User: What surface of the target does this antibody Fv cover?

Target, a bacterial 4a-hydroxytetrahydrobiopterin dehydratase: MWAEDNGKLKKTFEFKDFQEAFGFMTRIAFIAEAHNHHPNWSNVYNKVFIELTTHDAGNTVTEKDRKLAQAIDNI

Starting design: VH: EVQLVQSGAEVKKPGSSVKVSCKASGGSFRDADVSWVRQAPGQGLEWMGGILPIFDATNYAQKFQGRVTITADESTSTAYMELSSLRSEDTAVYYCARDPRTDDNESYSWGQGTLVTVSS VL: NFMLTQPHSVSESPGKTVTISCTRSSGNIGKHNVYWYQQRPGSAPTTVIYRDDKRLSGVPDRFSGSIDSSSNSASLTISGLKTEDEADYYCQSYDGDLAEEVFGGGTKLTVL

Modelled complex:
Amino acid sequence: MWAEDNGKLKKTFEFKDFQEAFGFMTRIAFIAEAHNHHPNWSNVYNKVFIELTTHDAGNTVTEKDRKLAQAIDNI
Amino acid sequence: EVQLVQSGAEVKKPGSSVKVSCKASGGSFRDADVSWVRQAPGQGLEWMGGILPIFDATNYAQKFQGRVTITADESTSTAYMELSSLRSEDTAVYYCARDPRTDDNESYSWGQGTLVTVSS
Amino acid sequence: NFMLTQPHSVSESPGKTVTISCTRSSGNIGKHNVYWYQQRPGSAPTTVIYRDDKRLSGVPDRFSGSIDSSSNSASLTISGLKTEDEADYYCQSYDGDLAEEVFGGGTKLTVL
Repeated sequence: MWAEDNGKLKKTFEFKDFQEAFGFMTRIAFIAEAHNHHPNWSNVYNKVFIELTTHDAGNTVTEKDRKLAQAIDNI
Repeated sequence: EVQLVQSGAEVKKPGSSVKVSCKASGGSFRDADVSWVRQAPGQGLEWMGGILPIFDATNYAQKFQGRVTITADESTSTAYMELSSLRSEDTAVYYCARDPRTDDNESYSWGQGTLVTVSS
Repeated sequence: NFMLTQPHSVSESPGKTVTISCTRSSGNIGKHNVYWYQQRPGSAPTTVIYRDDKRLSGVPDRFSGSIDSSSNSASLTISGLKTEDEADYYCQSYDGDLAEEVFGGGTKLTVL
């Protein structure tokens, strides 16, 4: 369900409440650091917006983005 | 309390487009979702799509993908829904609805509805 | 993706209690918030219940929402029925796979 748009993978996640959303983001933080690849993301209450792109590849979607996206989906 | 005021009723011919507006007042616009929901005569509520203005993040129901465009103008606190390639079965009342921010979960608001009639 | 199934209609006498069910066909009803809306004839919907069981400001305490994980369903219960409660009622939840909002088919409540 990640949408590819303008060189970015984008996905919105909705949770029961802020605690669930923040716990999700915390788990992503550890995964992103292990991948050495980090999201551009925002949160409003129970919703998390995530954008993934690879700056070194001219702001395009690469396998680094796809691997991180898959790891995020498996949380 | 957030109030949503929609544009007036429209009569359209098949094959044309309609653009309905939804102006919000009394609360934050950019960090609340605005959903569009329609109701054909005698039928239930049907979600069409929505937008979260702060991220310009849109989602559309699969049924309407390719025919619906939802936008927001933060400067006027107004959301828009445009439905193209109109058919007679698109005759319905179109509502906007606000999903409140987390710090004010009690302000889930609905617009008054906009009747769109598609007839030859 | 899933459906939210509601009875098409229910009826009951003034002063009695009615429960309107909302059954999720797949996934876990408890994973996402459930909302309930009231729509009187000729009017726009209004929100009655948010986040499963919380009443919106101004909604009488005889309206209550609940979740039953064992039947994978939500319920709207209206006690002390009044004639002004006669309306259509819709439940709503979120489809995490499609990122879509899903409405139940609606229930017409008649107060006899």

Advisor: It covers several strands and their adjoining loops, where the target's hydrophobic Val44 and Phe49 lie alongside the charged Glu14, Lys16 and Lys47. Every structure and binding effect described here is computed, not measured. Binder residues carry HC for the heavy chain or LC for the light chain, and all others are the target's. Numbering runs sequentially along each chain.

User: Compare a mutant carrying HC Phe55Tyr, LC Asn33Glu and LC Tyr94Met with the starting design: which binds more tightly?

Advisor: The starting design, by a wide predicted margin, so it remains the working design. There, HC Phe55 rests against Ser42, Val44 and Phe49, LC Asn33 hydrogen-bonds to the Lys16 backbone, and LC Tyr94 lies against Glu14. The mutant cannot be placed reliably, and no single replacement can be blamed.

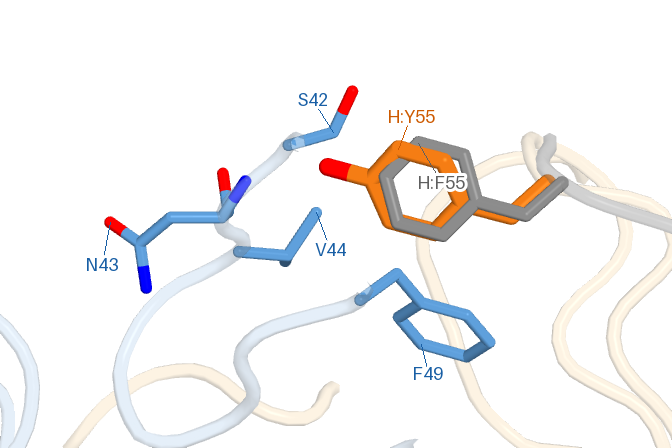
HC Phe55Tyr, overlaid on the earlier pose, with the old side chain gray, the new one orange, and target Ser42, Asn43, Val44 and Phe49 blue. In every panel, a dashed line is a polar contact in that particular model; the text goes by what most predictions agree on, which may be fewer bonds.

User: Should LC Gly30Trp be avoided?

Advisor: Not necessarily; it is predicted to be neutral, and is not kept. This CDR-L1 position hydrogen-bonds to Lys16 through its own backbone, which tryptophan supplies just as glycine does.

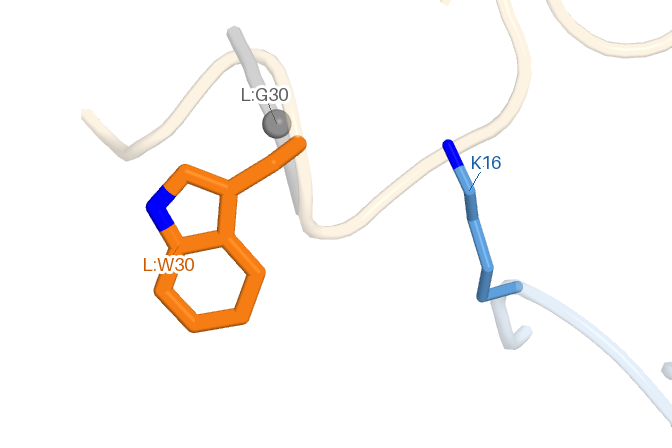
LC Gly30Trp beside target Lys16.

User: Does HC Phe55Leu strengthen binding?

Advisor: No, predicted binding stays about the same, and phenylalanine stays. Either residue at this CDR-H2 position covers Ser42, Val44 and Phe49, suggesting that hydrophobic bulk matters more than an aromatic ring.

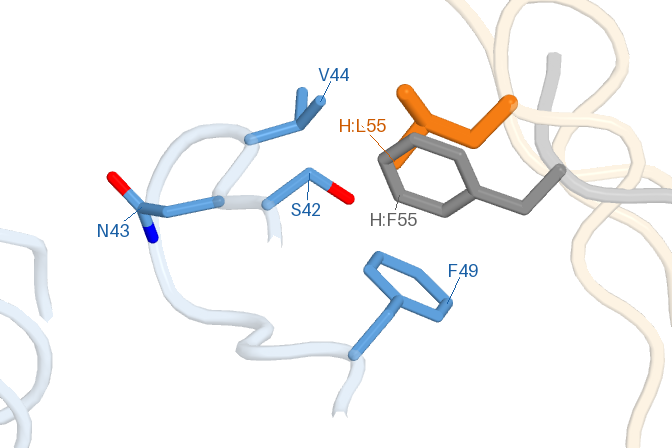
HC Phe55Leu with target Ser42, Asn43, Val44 and Phe49.

User: Which binds more tightly, the HC Asp33Asn mutant or the working design?

Advisor: The working design is predicted to. In CDR-H1, HC Asp33 lies against Lys47 and forms a salt bridge with it. Asparagine is similar in size but uncharged, so the lost charge pairing is the likely cause, although the mutant's own placement is uncertain.

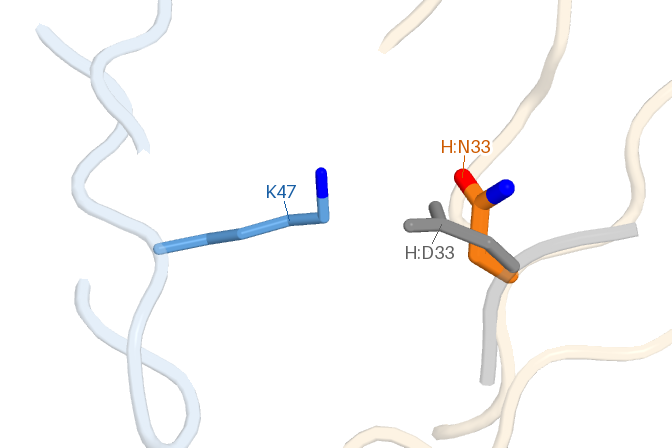
HC Asp33Asn beside target Lys47.

User: Should LC Asp52Tyr be avoided?

Advisor: Yes, computed binding drops. The CDR-L2 aspartate forms a salt bridge with Lys16, which a bulky, neutral tyrosine cannot replace. That probably explains the loss, but there is no dependable model of the new contacts.

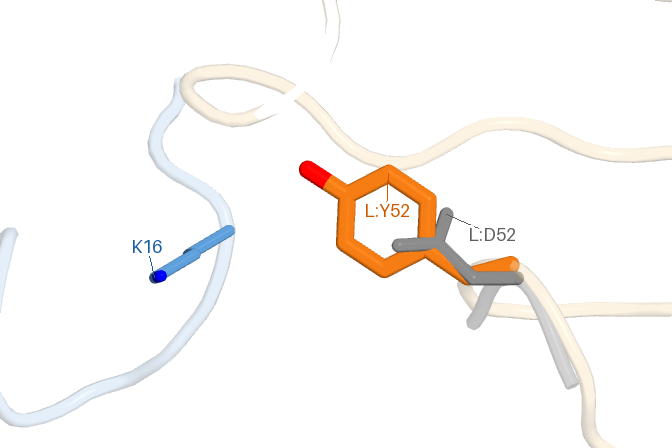
LC Asp52Tyr beside target Lys16.

User: Does LC Lys31His strengthen binding?

Advisor: No, modelled binding is about level, so it is set aside. Both residues only graze Lys16 from CDR-L1. Elsewhere HC Arg101 comes against Lys47, with no evident benefit.

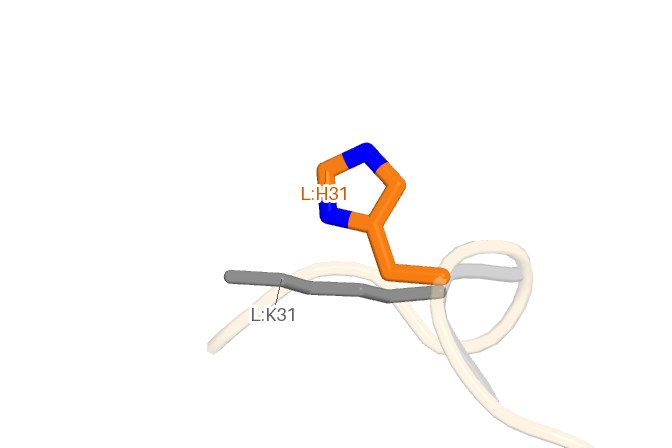
LC Lys31His, with no target residue near enough to draw.

User: Compare HC Asp99Met with the working design: which holds the target more tightly?

Advisor: Neither; the predictions look equivalent, and aspartate stays. Neither side chain at this CDR-H3 position keeps steady contact with the target, which fits the lack of effect.

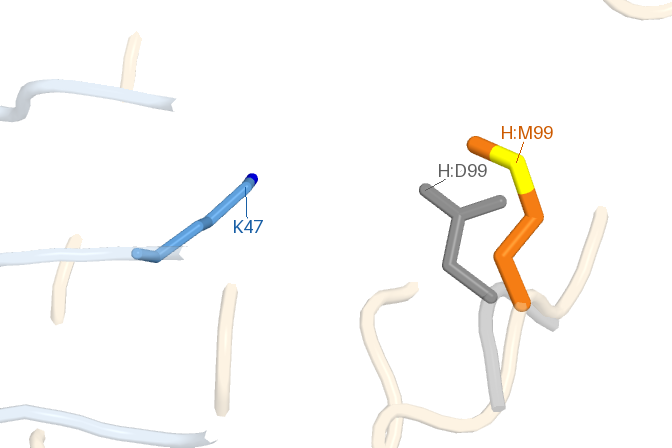
HC Asp99Met with target Lys47.

User: Should LC Gly96Gln be avoided?

Advisor: No, it boosts predicted binding and joins the working design. Glycine at this CDR-L3 position makes no lasting contact, whereas glutamine hydrogen-bonds to the backbone of Thr12 and Glu14 and rests on Phe13. Its amide can both donate and accept hydrogen bonds, which plausibly suits an exposed strand. HC Asn59 also gains a hydrogen bond to Thr12, while LC Gly30 loses its bond to Lys16.

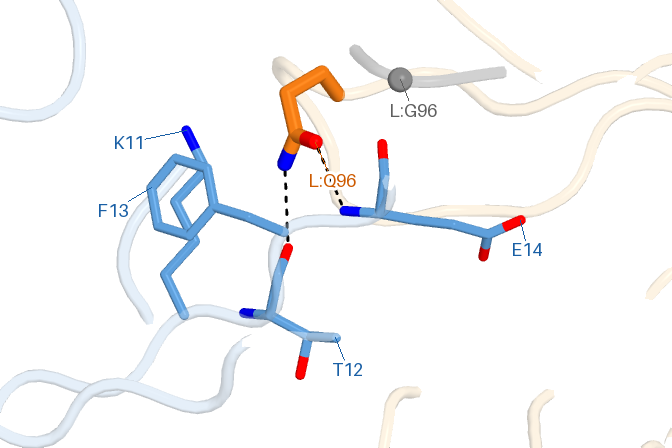
LC Gly96Gln along target Lys11, Thr12, Phe13 and Glu14.

User: Do HC Leu52Tyr, HC Thr102Phe and LC Asn33Tyr together strengthen binding?

Advisor: No, predicted binding gets weaker, and none is kept. HC Leu52 touches Val44 and Phe49, while its tyrosine replacement meets Thr12 and Lys47 and hydrogen-bonds to Glu14. LC Tyr33 preserves the Lys16 contacts, and HC position 102 has no steady contact either way. HC Asn59 and LC Gln96 lose their bonds to Thr12, and HC Asp33 comes near the like-charged Glu14. The interface seems to shift unfavorably, though the cause is not isolated.

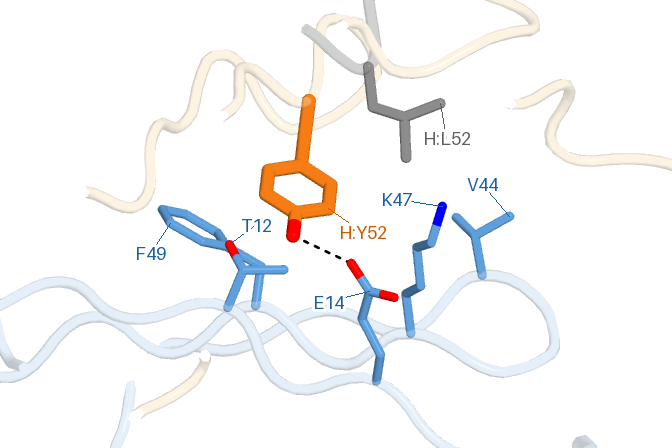
HC Leu52Tyr among target Thr12, Glu14, Val44, Lys47 and Phe49.

User: Which binds more tightly, the working design or a mutant with HC Asp33Pro, LC Asn33Trp and LC Gln96Gly?

Advisor: The working design, and the computed gap is large. The mutant removes the charge that pairs with Lys47, the asparagine bonded to Lys16 and the glutamine bonded to Thr12 and Glu14. It has no trustworthy placement, so each replacement's share is unknown.

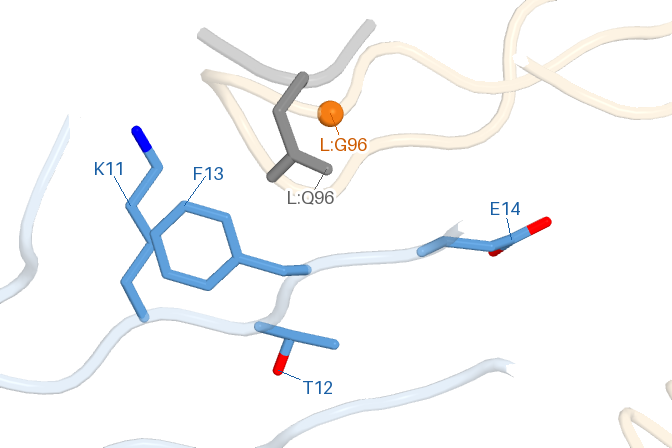
LC Gln96Gly, overlaid on the earlier pose, with target Lys11 through Glu14.

User: Should LC Ala99Ser be avoided?

Advisor: No, it improves modelled binding and is carried forward. Alanine in CDR-L3 only brushes Thr12, while serine hydrogen-bonds to its backbone. The added hydroxyl appears to fasten the loop to that strand with little extra bulk.

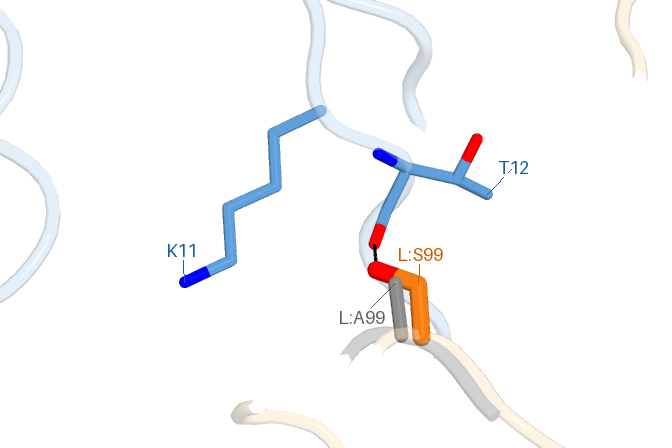
LC Ala99Ser beside target Lys11 and Thr12.

User: Does combining LC Tyr94Phe, LC Gln96Gly and LC Ser99Ala strengthen binding?

Advisor: No, binding is predicted to weaken, so the working design stands. These positions lose their hydrogen bonds to the backbone of Thr12 and Glu14, and HC Asn59 lets go of Thr12. Instead, phenylalanine lies against Phe13 and Glu14, alanine meets Lys11, and glycine hardly reaches it. Such nonpolar contact seems a poor substitute.

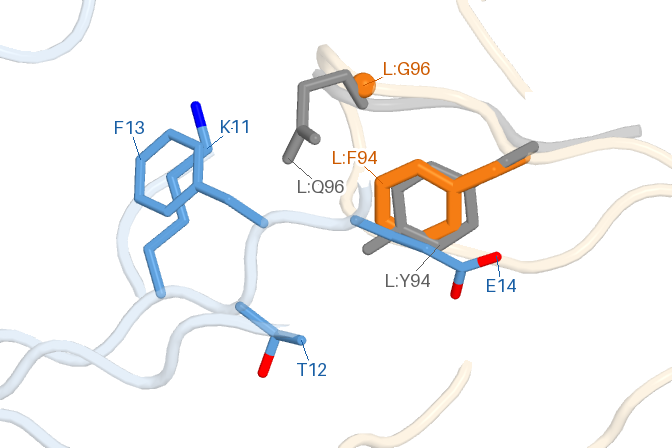
LC Tyr94Phe and LC Gln96Gly along target Lys11 through Glu14.

User: Compare the working design with a mutant bearing HC Leu52Asp, HC Phe55Tyr and HC Ala57Tyr: which binds more tightly?

Advisor: The working design does, in the prediction. HC Asp52 keeps Phe49 but loses Val44, and HC Tyr55 retains phenylalanine's contacts. HC Tyr57 still touches Phe49, adding contact with Glu51 and hydrogen bonds to the backbone of Lys11 and Ile50. HC Arg101 leaves Glu14 and Lys47 for Val44, while HC Asp99 pairs with Lys47. A charge beside the hydrophobic patch may outweigh the gains, but the contacts do not settle it.

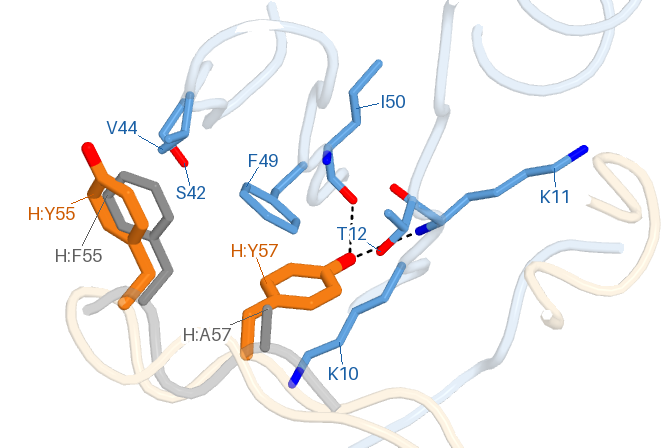
HC Phe55Tyr and HC Ala57Tyr with target residues including Lys11, Val44, Phe49 and Ile50.

User: Should HC Phe55His be avoided?

Advisor: Yes, expected binding drops. Histidine still touches Ser42 and Phe49 and adds a hydrogen bond to Ser42, but it loses Val44. Since leucine is tolerated here, hydrophobic coverage seems worth more than that polar bond.

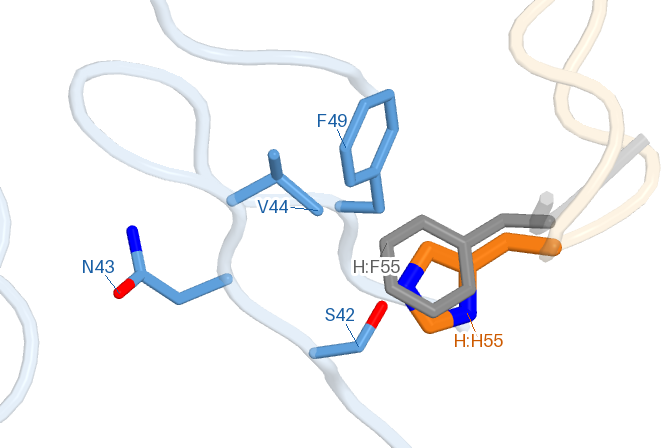
HC Phe55His with target Ser42, Asn43, Val44 and Phe49.

User: Do HC Leu52Ile, HC Asp99Arg and LC Asp97Ser strengthen binding?

Advisor: Yes, predicted binding strengthens, and all three enter the working design. HC Ile52 gives up leucine's contacts with Val44 and Phe49 and only skims Thr12 and Lys47. HC position 99 still lacks steady contact, and LC Ser97 keeps aspartate's backbone-to-backbone bond with Met1. Nearby, HC Ile54 gains Val44 and HC Phe55 gains Lys47. HC Arg101 loses its Glu14 salt bridge but also moves off the like-charged Lys47. These mixed changes give no clear explanation, and no replacement earns the credit alone.

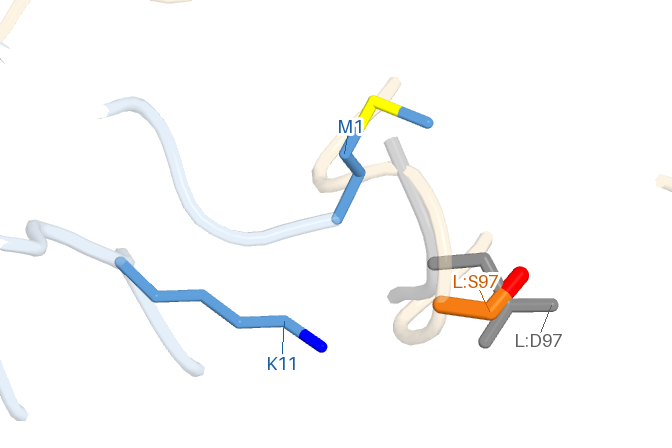
LC Asp97Ser near target Met1 and Lys11.

User: Which binds more tightly, the LC Tyr94Lys mutant or the working design?

Advisor: The working design is predicted to bind far more tightly. Lysine stays against Glu14 and forms a salt bridge with it, but tyrosine's hydrogen bond to the Thr12 backbone disappears. HC Asn59 and LC Gln96 lose their Thr12 bonds too, suggesting that tyrosine supports a network that a charge pair cannot replace.

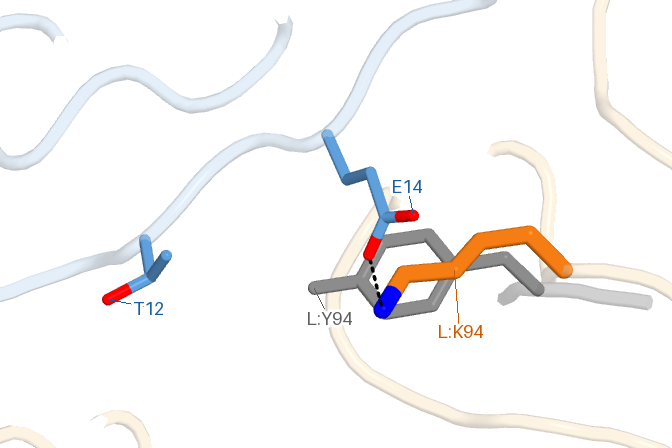
LC Tyr94Lys beside target Thr12 and Glu14.

User: Should HC Arg101Phe be avoided?

Advisor: No, it boosts computed binding and is kept. Arginine at this CDR-H3 position touches Val44, while phenylalanine covers both Val44 and Lys47, and HC Ile52 also settles against Lys47. A neutral ring probably suits the valine and the lysine's hydrocarbon stem, without bringing positive charges together.

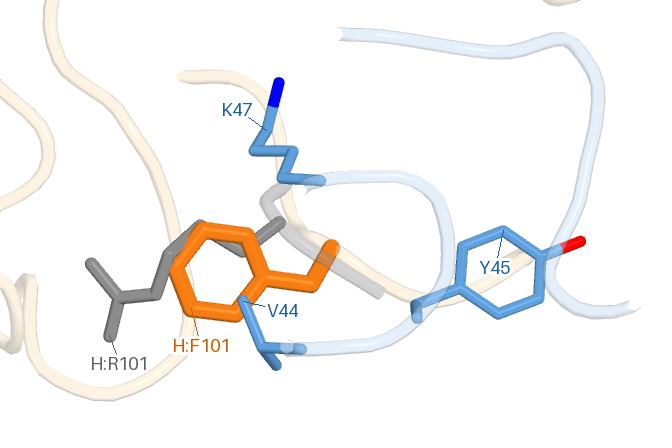
HC Arg101Phe with target Val44, Tyr45 and Lys47.

User: Does HC Phe55Ser strengthen binding?

Advisor: No, modelled binding gets weaker, so phenylalanine remains. It spans Ser42, Asn43, Val44 and Phe49, whereas serine reaches only Phe49. HC Ile52 gains contact with Phe49, and LC Glu101 comes close to the like-charged Glu14. As with histidine, reduced hydrophobic coverage is the likely cost.

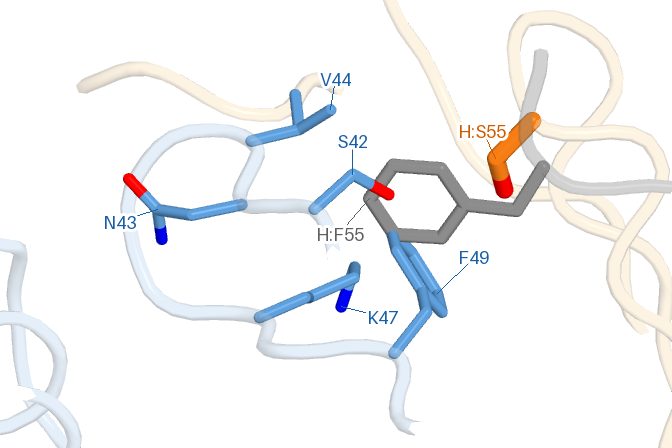
HC Phe55Ser with target Ser42, Asn43, Val44, Lys47 and Phe49.

User: Which design is best overall?

Advisor: The predictions favor this one: VH: EVQLVQSGAEVKKPGSSVKVSCKASGGSFRDADVSWVRQAPGQGLEWMGGIIPIFDATNYAQKFQGRVTITADESTSTAYMELSSLRSEDTAVYYCARRPFTDDNESYSWGQGTLVTVSS VL: NFMLTQPHSVSESPGKTVTISCTRSSGNIGKHNVYWYQQRPGSAPTTVIYRDDKRLSGVPDRFSGSIDSSSNSASLTISGLKTEDEADYYCQSYDQSLSEEVFGGGTKLTVL

It carries HC Leu52Ile, HC Asp99Arg, HC Arg101Phe, LC Gly96Gln, LC Asp97Ser and LC Ala99Ser. Its predicted binding is far better than the starting design's, and its interface is modelled with confidence. In this complex, HC Arg99 forms a salt bridge with Glu14, though it also sits near Lys47.

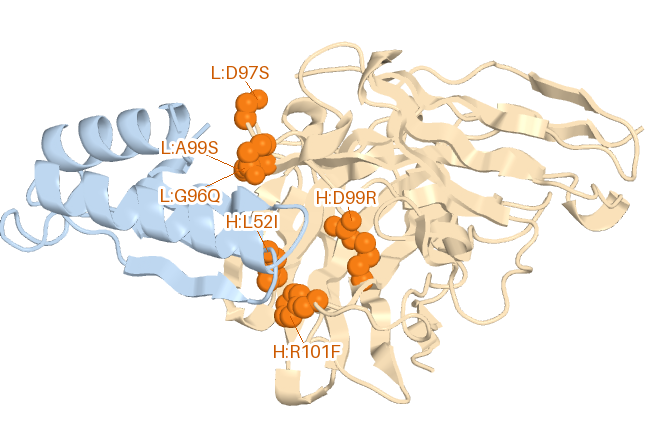
The whole final complex, with the target pale blue, the binder pale orange and the side chains that differ from the start as orange spheres.

User: What does this target want from a binder?

Advisor: The predictions favor neutral hydrogen-bonding side chains along the backbone of Thr12 and Glu14, supplied by LC Tyr94, LC Gln96 and LC Ser99, with HC Asn59 also bonding to Thr12. They favor sizable hydrophobic residues over Val44, Phe49 and the Lys47 side chain: phenylalanine at HC position 101, and phenylalanine or possibly leucine at HC position 55. They also favor acidic partners for the lysines, HC Asp33 for Lys47 and LC Asp52 for Lys16.

They argue against removing those acidic groups, putting histidine or serine at HC position 55, or trading the hydrogen bonds around Thr12 for a salt bridge to Glu14.